Swapping side chains on a minibinder for a Sulfitobacter GNAT family protein

A helix-borne tryptophan is the most distinctive residue at this site on the target, a GNAT family protein from an unclassified Sulfitobacter. Around it lie phenylalanines, aliphatic side chains and several charged groups. The structures and outcomes here were all computed, so they are plausible predictions that no measurement has checked.

Target sequence: MTRSDPIPELARKGLRLRAPIQADIATRKALGRVPEITQMFGIPLGEPKPISTAEAESWFATLSSQPFAWVIEEQGALIGEIRLQSHVSADRRADMFISILDQKKLGQGIGPHAIHLLMRHAFEAMRLHRIAVRVLASNTRAIVACRKVGFVEEGRERQSSKVGQVWQDDVIMGLLNTEYVGSAV

Starting binder, 71 residues: SAVLERLFAGEDRTERIIDILRRQADRGNEDAESYLEVVEQFRDGRISRRALFYELEQRGVPLLQRLLEER

In silico complex, binder last:
Amino acid sequence: MTRSDPIPELARKGLRLRAPIQADIATRKALGRVPEITQMFGIPLGEPKPISTAEAESWFATLSSQPFAWVIEEQGALIGEIRLQSHVSADRRADMFISILDQKKLGQGIGPHAIHLLMRHAFEAMRLHRIAVRVLASNTRAIVACRKVGFVEEGRERQSSKVGQVWQDDVIMGLLNTEYVGSAV
Amino acid sequence: SAVLERLFAGEDRTERIIDILRRQADRGNEDAESYLEVVEQFRDGRISRRALFYELEQRGVPLLQRLLEER
Repeated sequence: MTRSDPIPELARKGLRLRAPIQADIATRKALGRVPEITQMFGIPLGEPKPISTAEAESWFATLSSQPFAWVIEEQGALIGEIRLQSHVSADRRADMFISILDQKKLGQGIGPHAIHLLMRHAFEAMRLHRIAVRVLASNTRAIVACRKVGFVEEGRERQSSKVGQVWQDDVIMGLLNTEYVGSAV
Repeated sequence: SAVLERLFAGEDRTERIIDILRRQADRGNEDAESYLEVVEQFRDGRISRRALFYELEQRGVPLLQRLLEER
């Protein structure tokens, strides 16, 4: 289902959050399923697997149907996705999801930058009060990225996810509007 | 996802999904085989519900729904 309202483009020097476009389908297919990335979301290590055209089209349709979902673009190319989900308007809150889909872009500060762009939109344009994220405790990269933006650890769900044969915790992190500090340029 | 929560609302529904996907995979549908692999791992307790939903969203929910409708 296509979103009913235009998604604003959010941009800062070299990095952009934008609506999905048809050209993203080919790029999504070419990026494939990368074990290092899927492991961050609780998938046991395995062999890389290709993504079919039909799967990439379905991914595009899924992302396009969500009211607050963006492609992360660098230098004109899709490198990830970021979204707000579980939006509760009356409470002025939402949950964040982010995934860098290009293995070559991990560890380059893109995560914190994309999160910051989304937080600016969420707090300044949408006037939200609170954004939360749930992260596997083993996903140190995501935890550090959220901390750099100002997210605060609020608790742990003990042994809430099984990854392979190992039970792992989920770390709950949040950021309040009153804690958000706009980036100086 | 509300759709995925409904689709996987219980062991009976999960087994029905597997049966549908297996029939299509047996007929050579590579997309059905792709989804079947993930759903079987979940049924067998090798991945969590969270991991299942992540994989299904990455492979796309509309394609899964179409496969389930074709029987």

Every swap was made in the binder and compared with the working design, meaning the best one up to that point.

The first step, S34D with E55M, was computed to be unfavorable. It added an acid to the binder's third helix and removed one from the fourth. Neither this variant nor the start docked convincingly, so no contacts could explain the result.

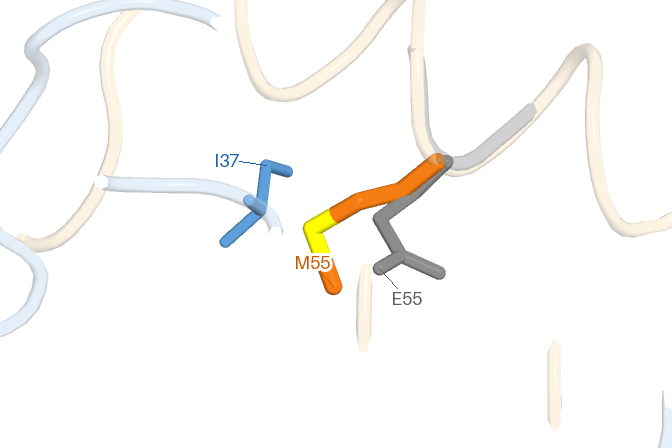
E55M near target Ile37, with the old binder overlaid on the new pose, the old side chain gray, the new one orange and the target blue. These views use one predicted model apiece and draw its polar contacts as dashes; some don't hold up in repeat predictions, and the text doesn't count them.

R59M, which removed a positive charge from the fourth helix, came out behind in the prediction. The binder's placement remained uncertain.

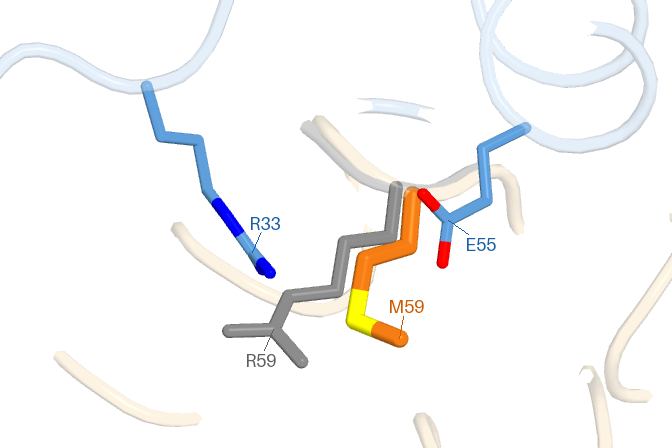
R59M beside target Arg33 and Glu55.

With R46E, predicted affinity stayed about level. This charge reversal in a loop also produced no reliable pose, and the start remained the working design.

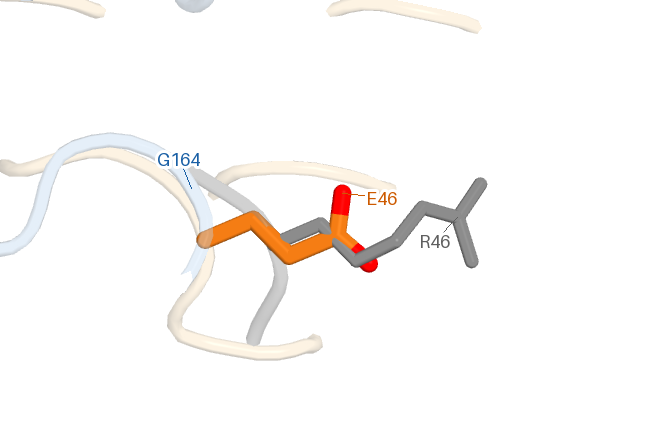
R46E beside target Gly164.

Together, E57K, Q58D and L63V were expected to hurt. They changed charges in the fourth helix and shortened a side chain in the fifth, with no dependable interface to interpret.

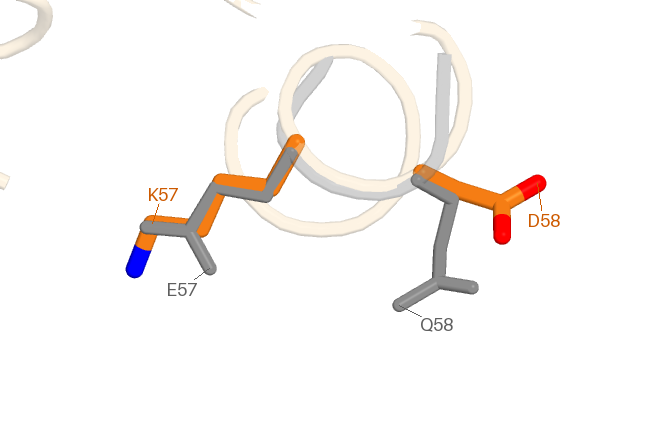
Q58D and E57K, with the old binder overlaid on the new pose and no target residue near enough to draw.

V61I was predicted to strengthen binding and was kept. A credible pose now appeared, with the binder's Ile61, in the fifth helix, packed against target Thr62 and its backbone hydrogen bonded to target Ser58 and Thr62. The extra carbon may have helped seat it against that target helix.

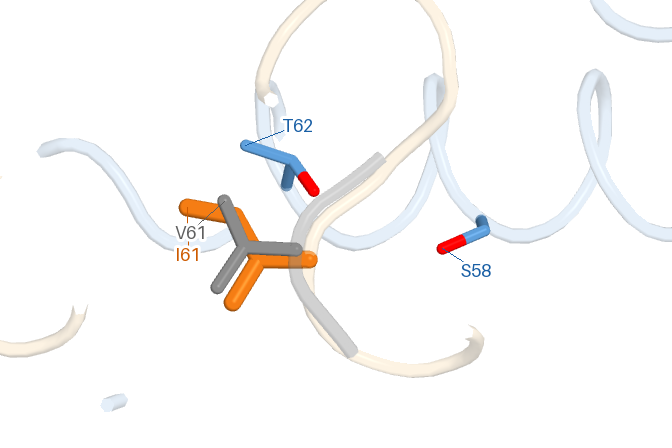
V61I with target Ser58 and Thr62.

Predicted affinity fell steeply with E37R, Q58S and G60A. The binder's Glu37 had formed a salt bridge with target Lys49, its Gln58 had hydrogen bonded to target Arg28 and Glu81, and its Gly60 backbone had bonded to target Ser58. The variant had no trustworthy pose. Charge repulsion, serine's shorter reach or a stiffer loop could each have contributed.

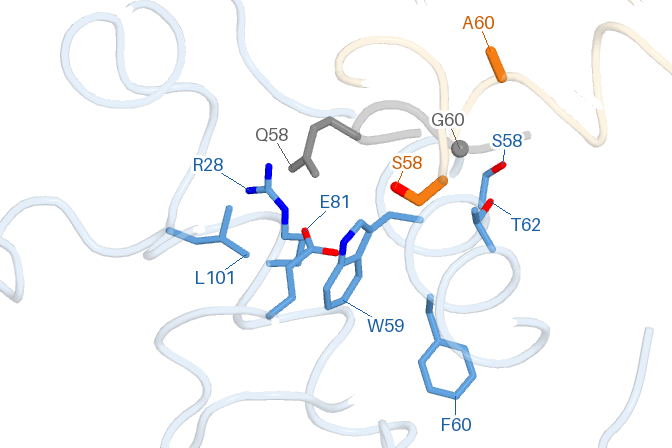
Q58S and G60A overlaid on the earlier pose, near target Arg28, Ser58, Trp59, Thr62 and Glu81.

The pair R50Y and R59M came out behind in the prediction. The binder's Arg50 had made a salt bridge with target Asp170, hydrogen bonded to target Ser161 and lain against target Arg134 despite their shared charge. Its Arg59 had rested on target Arg33 and Glu55. Neither replacement could pair with an acid as arginine does, which may be why the pose became uncertain.

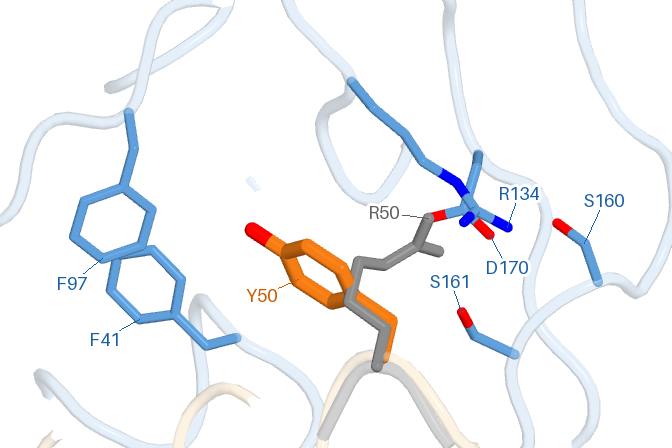
R50Y among target Phe41, Phe97, Arg134, Ser161 and Asp170.

Q41I with E57W was computed to be strongly favorable, and both entered the working design. The binder's Gln41 had only grazed target Pro44, and Ile41 made no lasting contact. In the fourth helix, Glu57 had formed a salt bridge with target Arg83. Trp57 instead packed against target Thr62, Leu63, Gln66 and Arg83 and hydrogen bonded to target Glu81. An indole offers a broad face plus an NH donor, which seemed to suit this partly polar pocket. The binder's Ser48 also gained a backbone hydrogen bond with target Lys162.

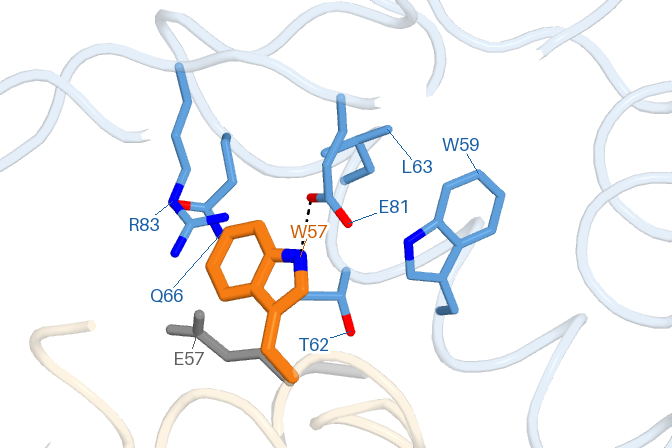
E57W among target Trp59, Thr62, Leu63, Gln66, Glu81 and Arg83.

R46E, W57E and L63Q together were predicted to weaken binding greatly, and the pose became unreliable. Besides the tryptophan's contacts, the working design had a backbone bond from its Arg46 to target Gly164, while its Leu63 lay against target Ala54 and Glu55. Losing two hydrophobic side chains was a plausible cause.

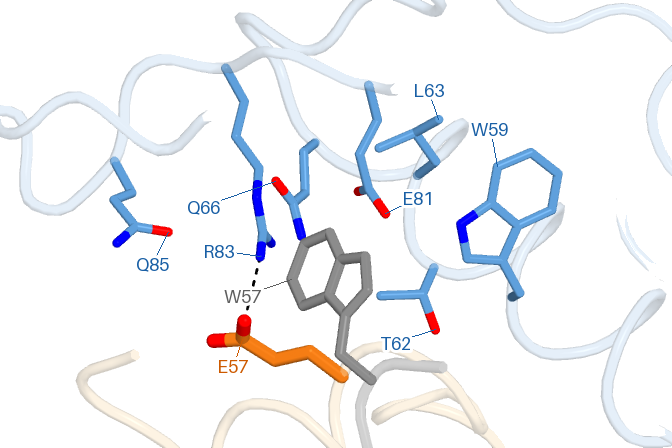
W57E among target Trp59, Thr62, Leu63, Gln66, Glu81 and Arg83.

The combination of S48G, A51L and R59F was expected to hurt badly. The binder's Ser48 had touched target Ser161 and bonded to the backbone of target Lys162, its Ala51 had sat against target Gly42, and its Arg59 against target Arg33 and Glu55. No convincing pose survived. Glycine may have loosened the loop, leucine may have been too bulky, or phenylalanine may have suited its charged neighbors poorly.

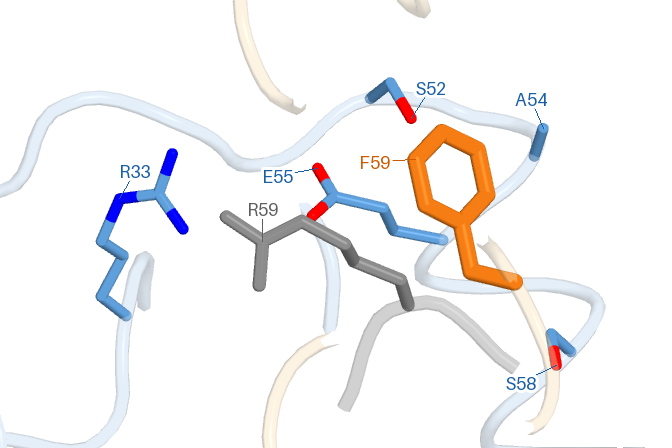
R59F near target Arg33, Ser52, Ala54, Glu55 and Ser58.

D31F with L63Q came out far behind in the prediction. The binder's Asp31, in the third helix, had hydrogen bonded to target Ser52, whereas Phe31 lay on target Ala54. Its Leu63 had packed on target Ala54 and Glu55 and made a backbone bond to target Ser58, but Gln63 merely brushed that serine. The binder also lost Arg59's packing on target Glu55 and Gly60's bond to target Ser58, suggesting a looser fit along this helix.

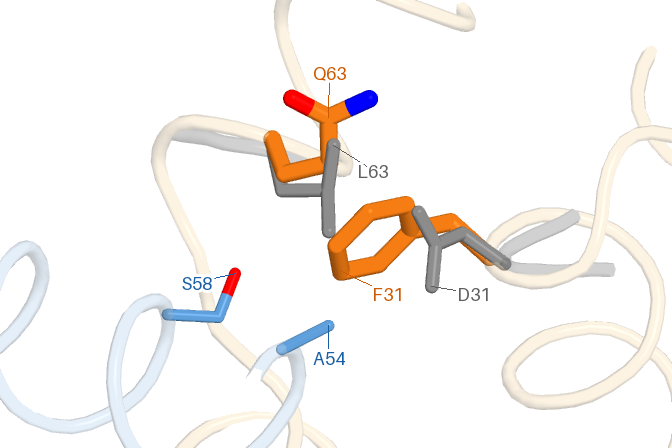
D31F and L63Q near target Ala54 and Ser58, with the old binder overlaid on the new pose.

E55M alone was computed to be strongly unfavorable. The binder's Glu55 had packed against target Ile43, and the variant could not be placed with confidence. Methionine would ordinarily suit an isoleucine neighbor, so that contact did not explain the loss.

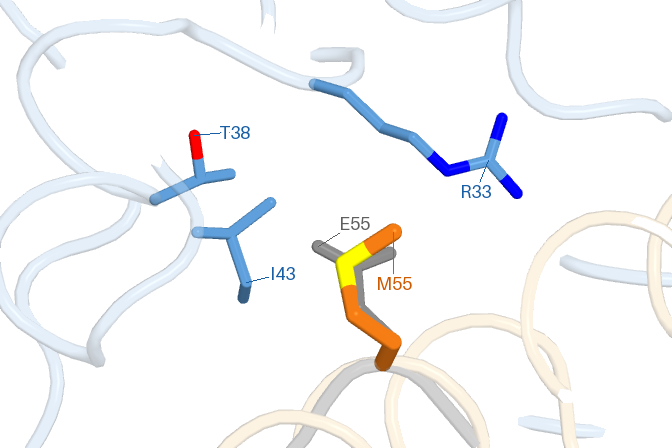
E55M overlaid on the earlier pose, near target Arg33, Thr38 and Ile43.

For W57E by itself, predicted affinity fell sharply and no reliable pose remained. This isolated the contribution of the binder's Trp57. Its packing and its hydrogen bond to target Glu81 were apparently worth much more than glutamate's earlier salt bridge to target Arg83.

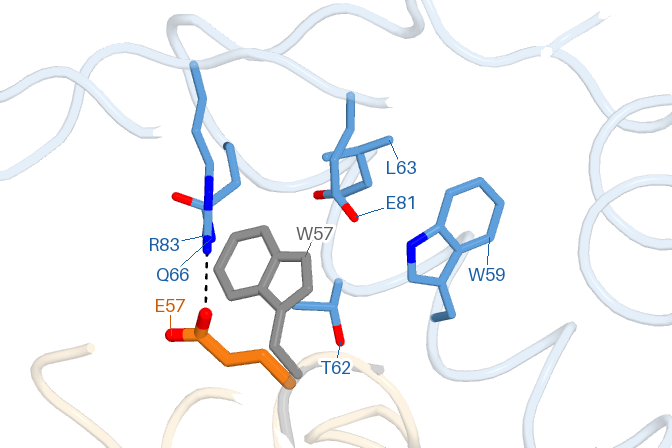
W57E near target Trp59, Thr62, Leu63, Gln66, Glu81 and Arg83.

Combining R46M, A51L and W57I was predicted to weaken binding severely, again leaving the placement uncertain. The binder's contacts with target Gly164, Gly42 and the pocket around Arg83 were all at stake. Isoleucine lacks the indole's breadth and donor, although the other two swaps could also have been responsible.

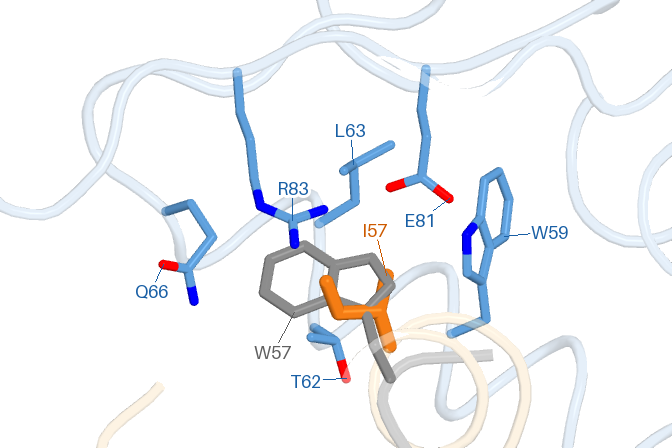
W57I overlaid on the earlier pose, among target Trp59, Thr62, Leu63, Gln66, Glu81 and Arg83.

I41K with Y54F was expected to hurt. Neither residue at binder position 41 held a steady contact. The binder's Tyr54 had packed on target Thr38, Phe41 and Phe97, and Phe54 kept these and added target Ile43. Its Arg59 also gained a salt bridge with target Glu55. The contacts therefore did not account for the decline.

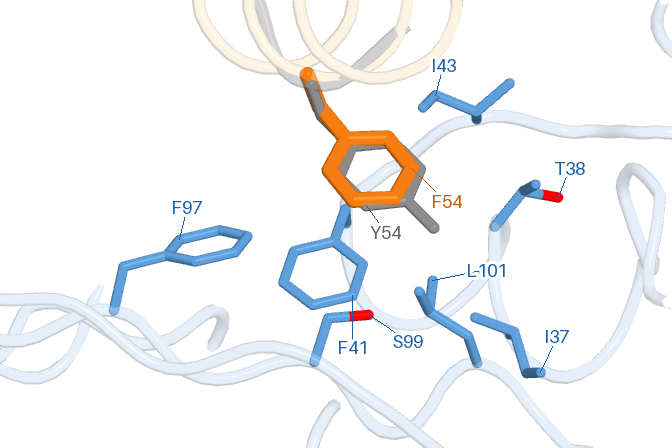
Y54F among target Ile37, Thr38, Phe41, Ile43 and Phe97.

Predicted affinity rose with T14V, S34D and R46E, and all three were carried forward. Binder position 14 had no steady target contact before or after, and Glu46 kept the backbone bond that Arg46 had made to target Gly164. The binder's Ser34 had hydrogen bonded to target Glu55, while Asp34 formed a salt bridge with target Arg33, despite lying close to that glutamate. The new charge pair may have helped, but this step could not assign credit.

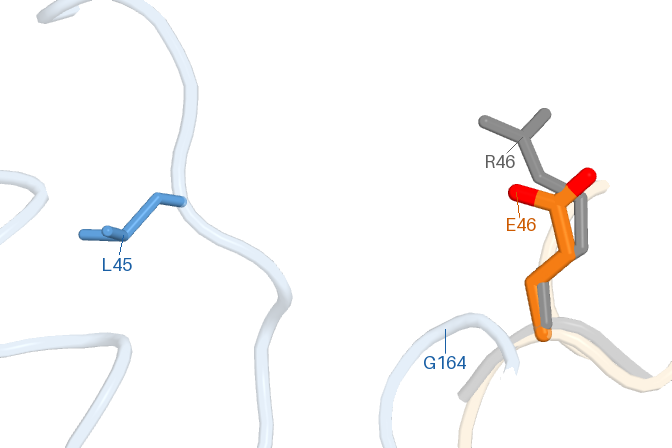
R46E near target Leu45 and Gly164.

E55M with R71G was computed to be very unfavorable. The binder's Met55 touched target Ile43 as its Glu55 had, and its terminal position 71 made no steady contact either way. Its Glu46 gained a hydrogen bond to target Gln165, but its Ile47 lost contact with target Ile43 and its Arg59 stopped packing on target Glu55. Methionine may have disturbed the neighboring fit.

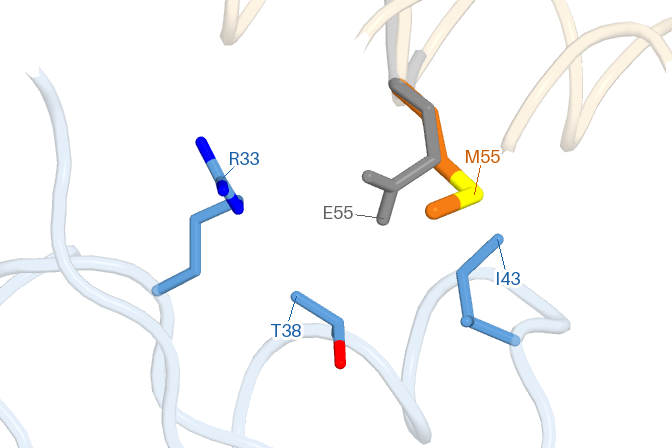
E55M beside target Arg33, Thr38 and Ile43.

The best design overall carried T14V, S34D, Q41I, R46E, E57W and V61I. It came out far ahead of the start in the prediction, with a confidently modelled interface.

Final binder: SAVLERLFAGEDRVERIIDILRRQADRGNEDAEDYLEVVEIFRDGEISRRALFYELWQRGIPLLQRLLEER

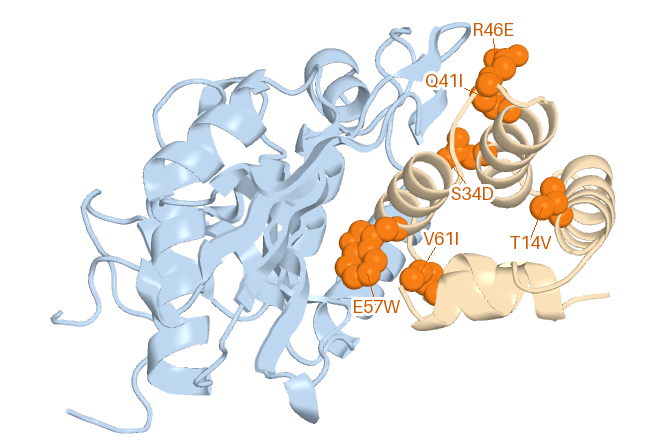
The final complex, with the target pale blue, the binder pale orange and the side chains that differ from the start as orange spheres.

The predictions favor a binder anchored by its fourth helix and the start of its fifth. The clearest preferences are tryptophan at 57, for the target pocket formed by Thr62, Leu63, Gln66, Glu81 and Arg83, isoleucine over valine at 61 against target Thr62, and glutamate over methionine at 55 beside target Ile43.

Other preferences rest mainly on modelled contacts and combined swaps. They include an aromatic ring at binder position 54 against target Phe41 and Phe97, a small residue at 51 and leucine at 63. The favored polar partners are the binder's Arg50 for target Asp170, Gln58 for target Arg28 and Glu81, Asp31 for target Ser52, and Asp34 and Glu37 for target Arg33 and Lys49. The binder's loop from 45 to 48 supplies backbone bonds to target Lys162 and Gly164. The predictions argue against giving up Trp57, or replacing the binder's Glu55 or Arg59 with hydrophobic side chains.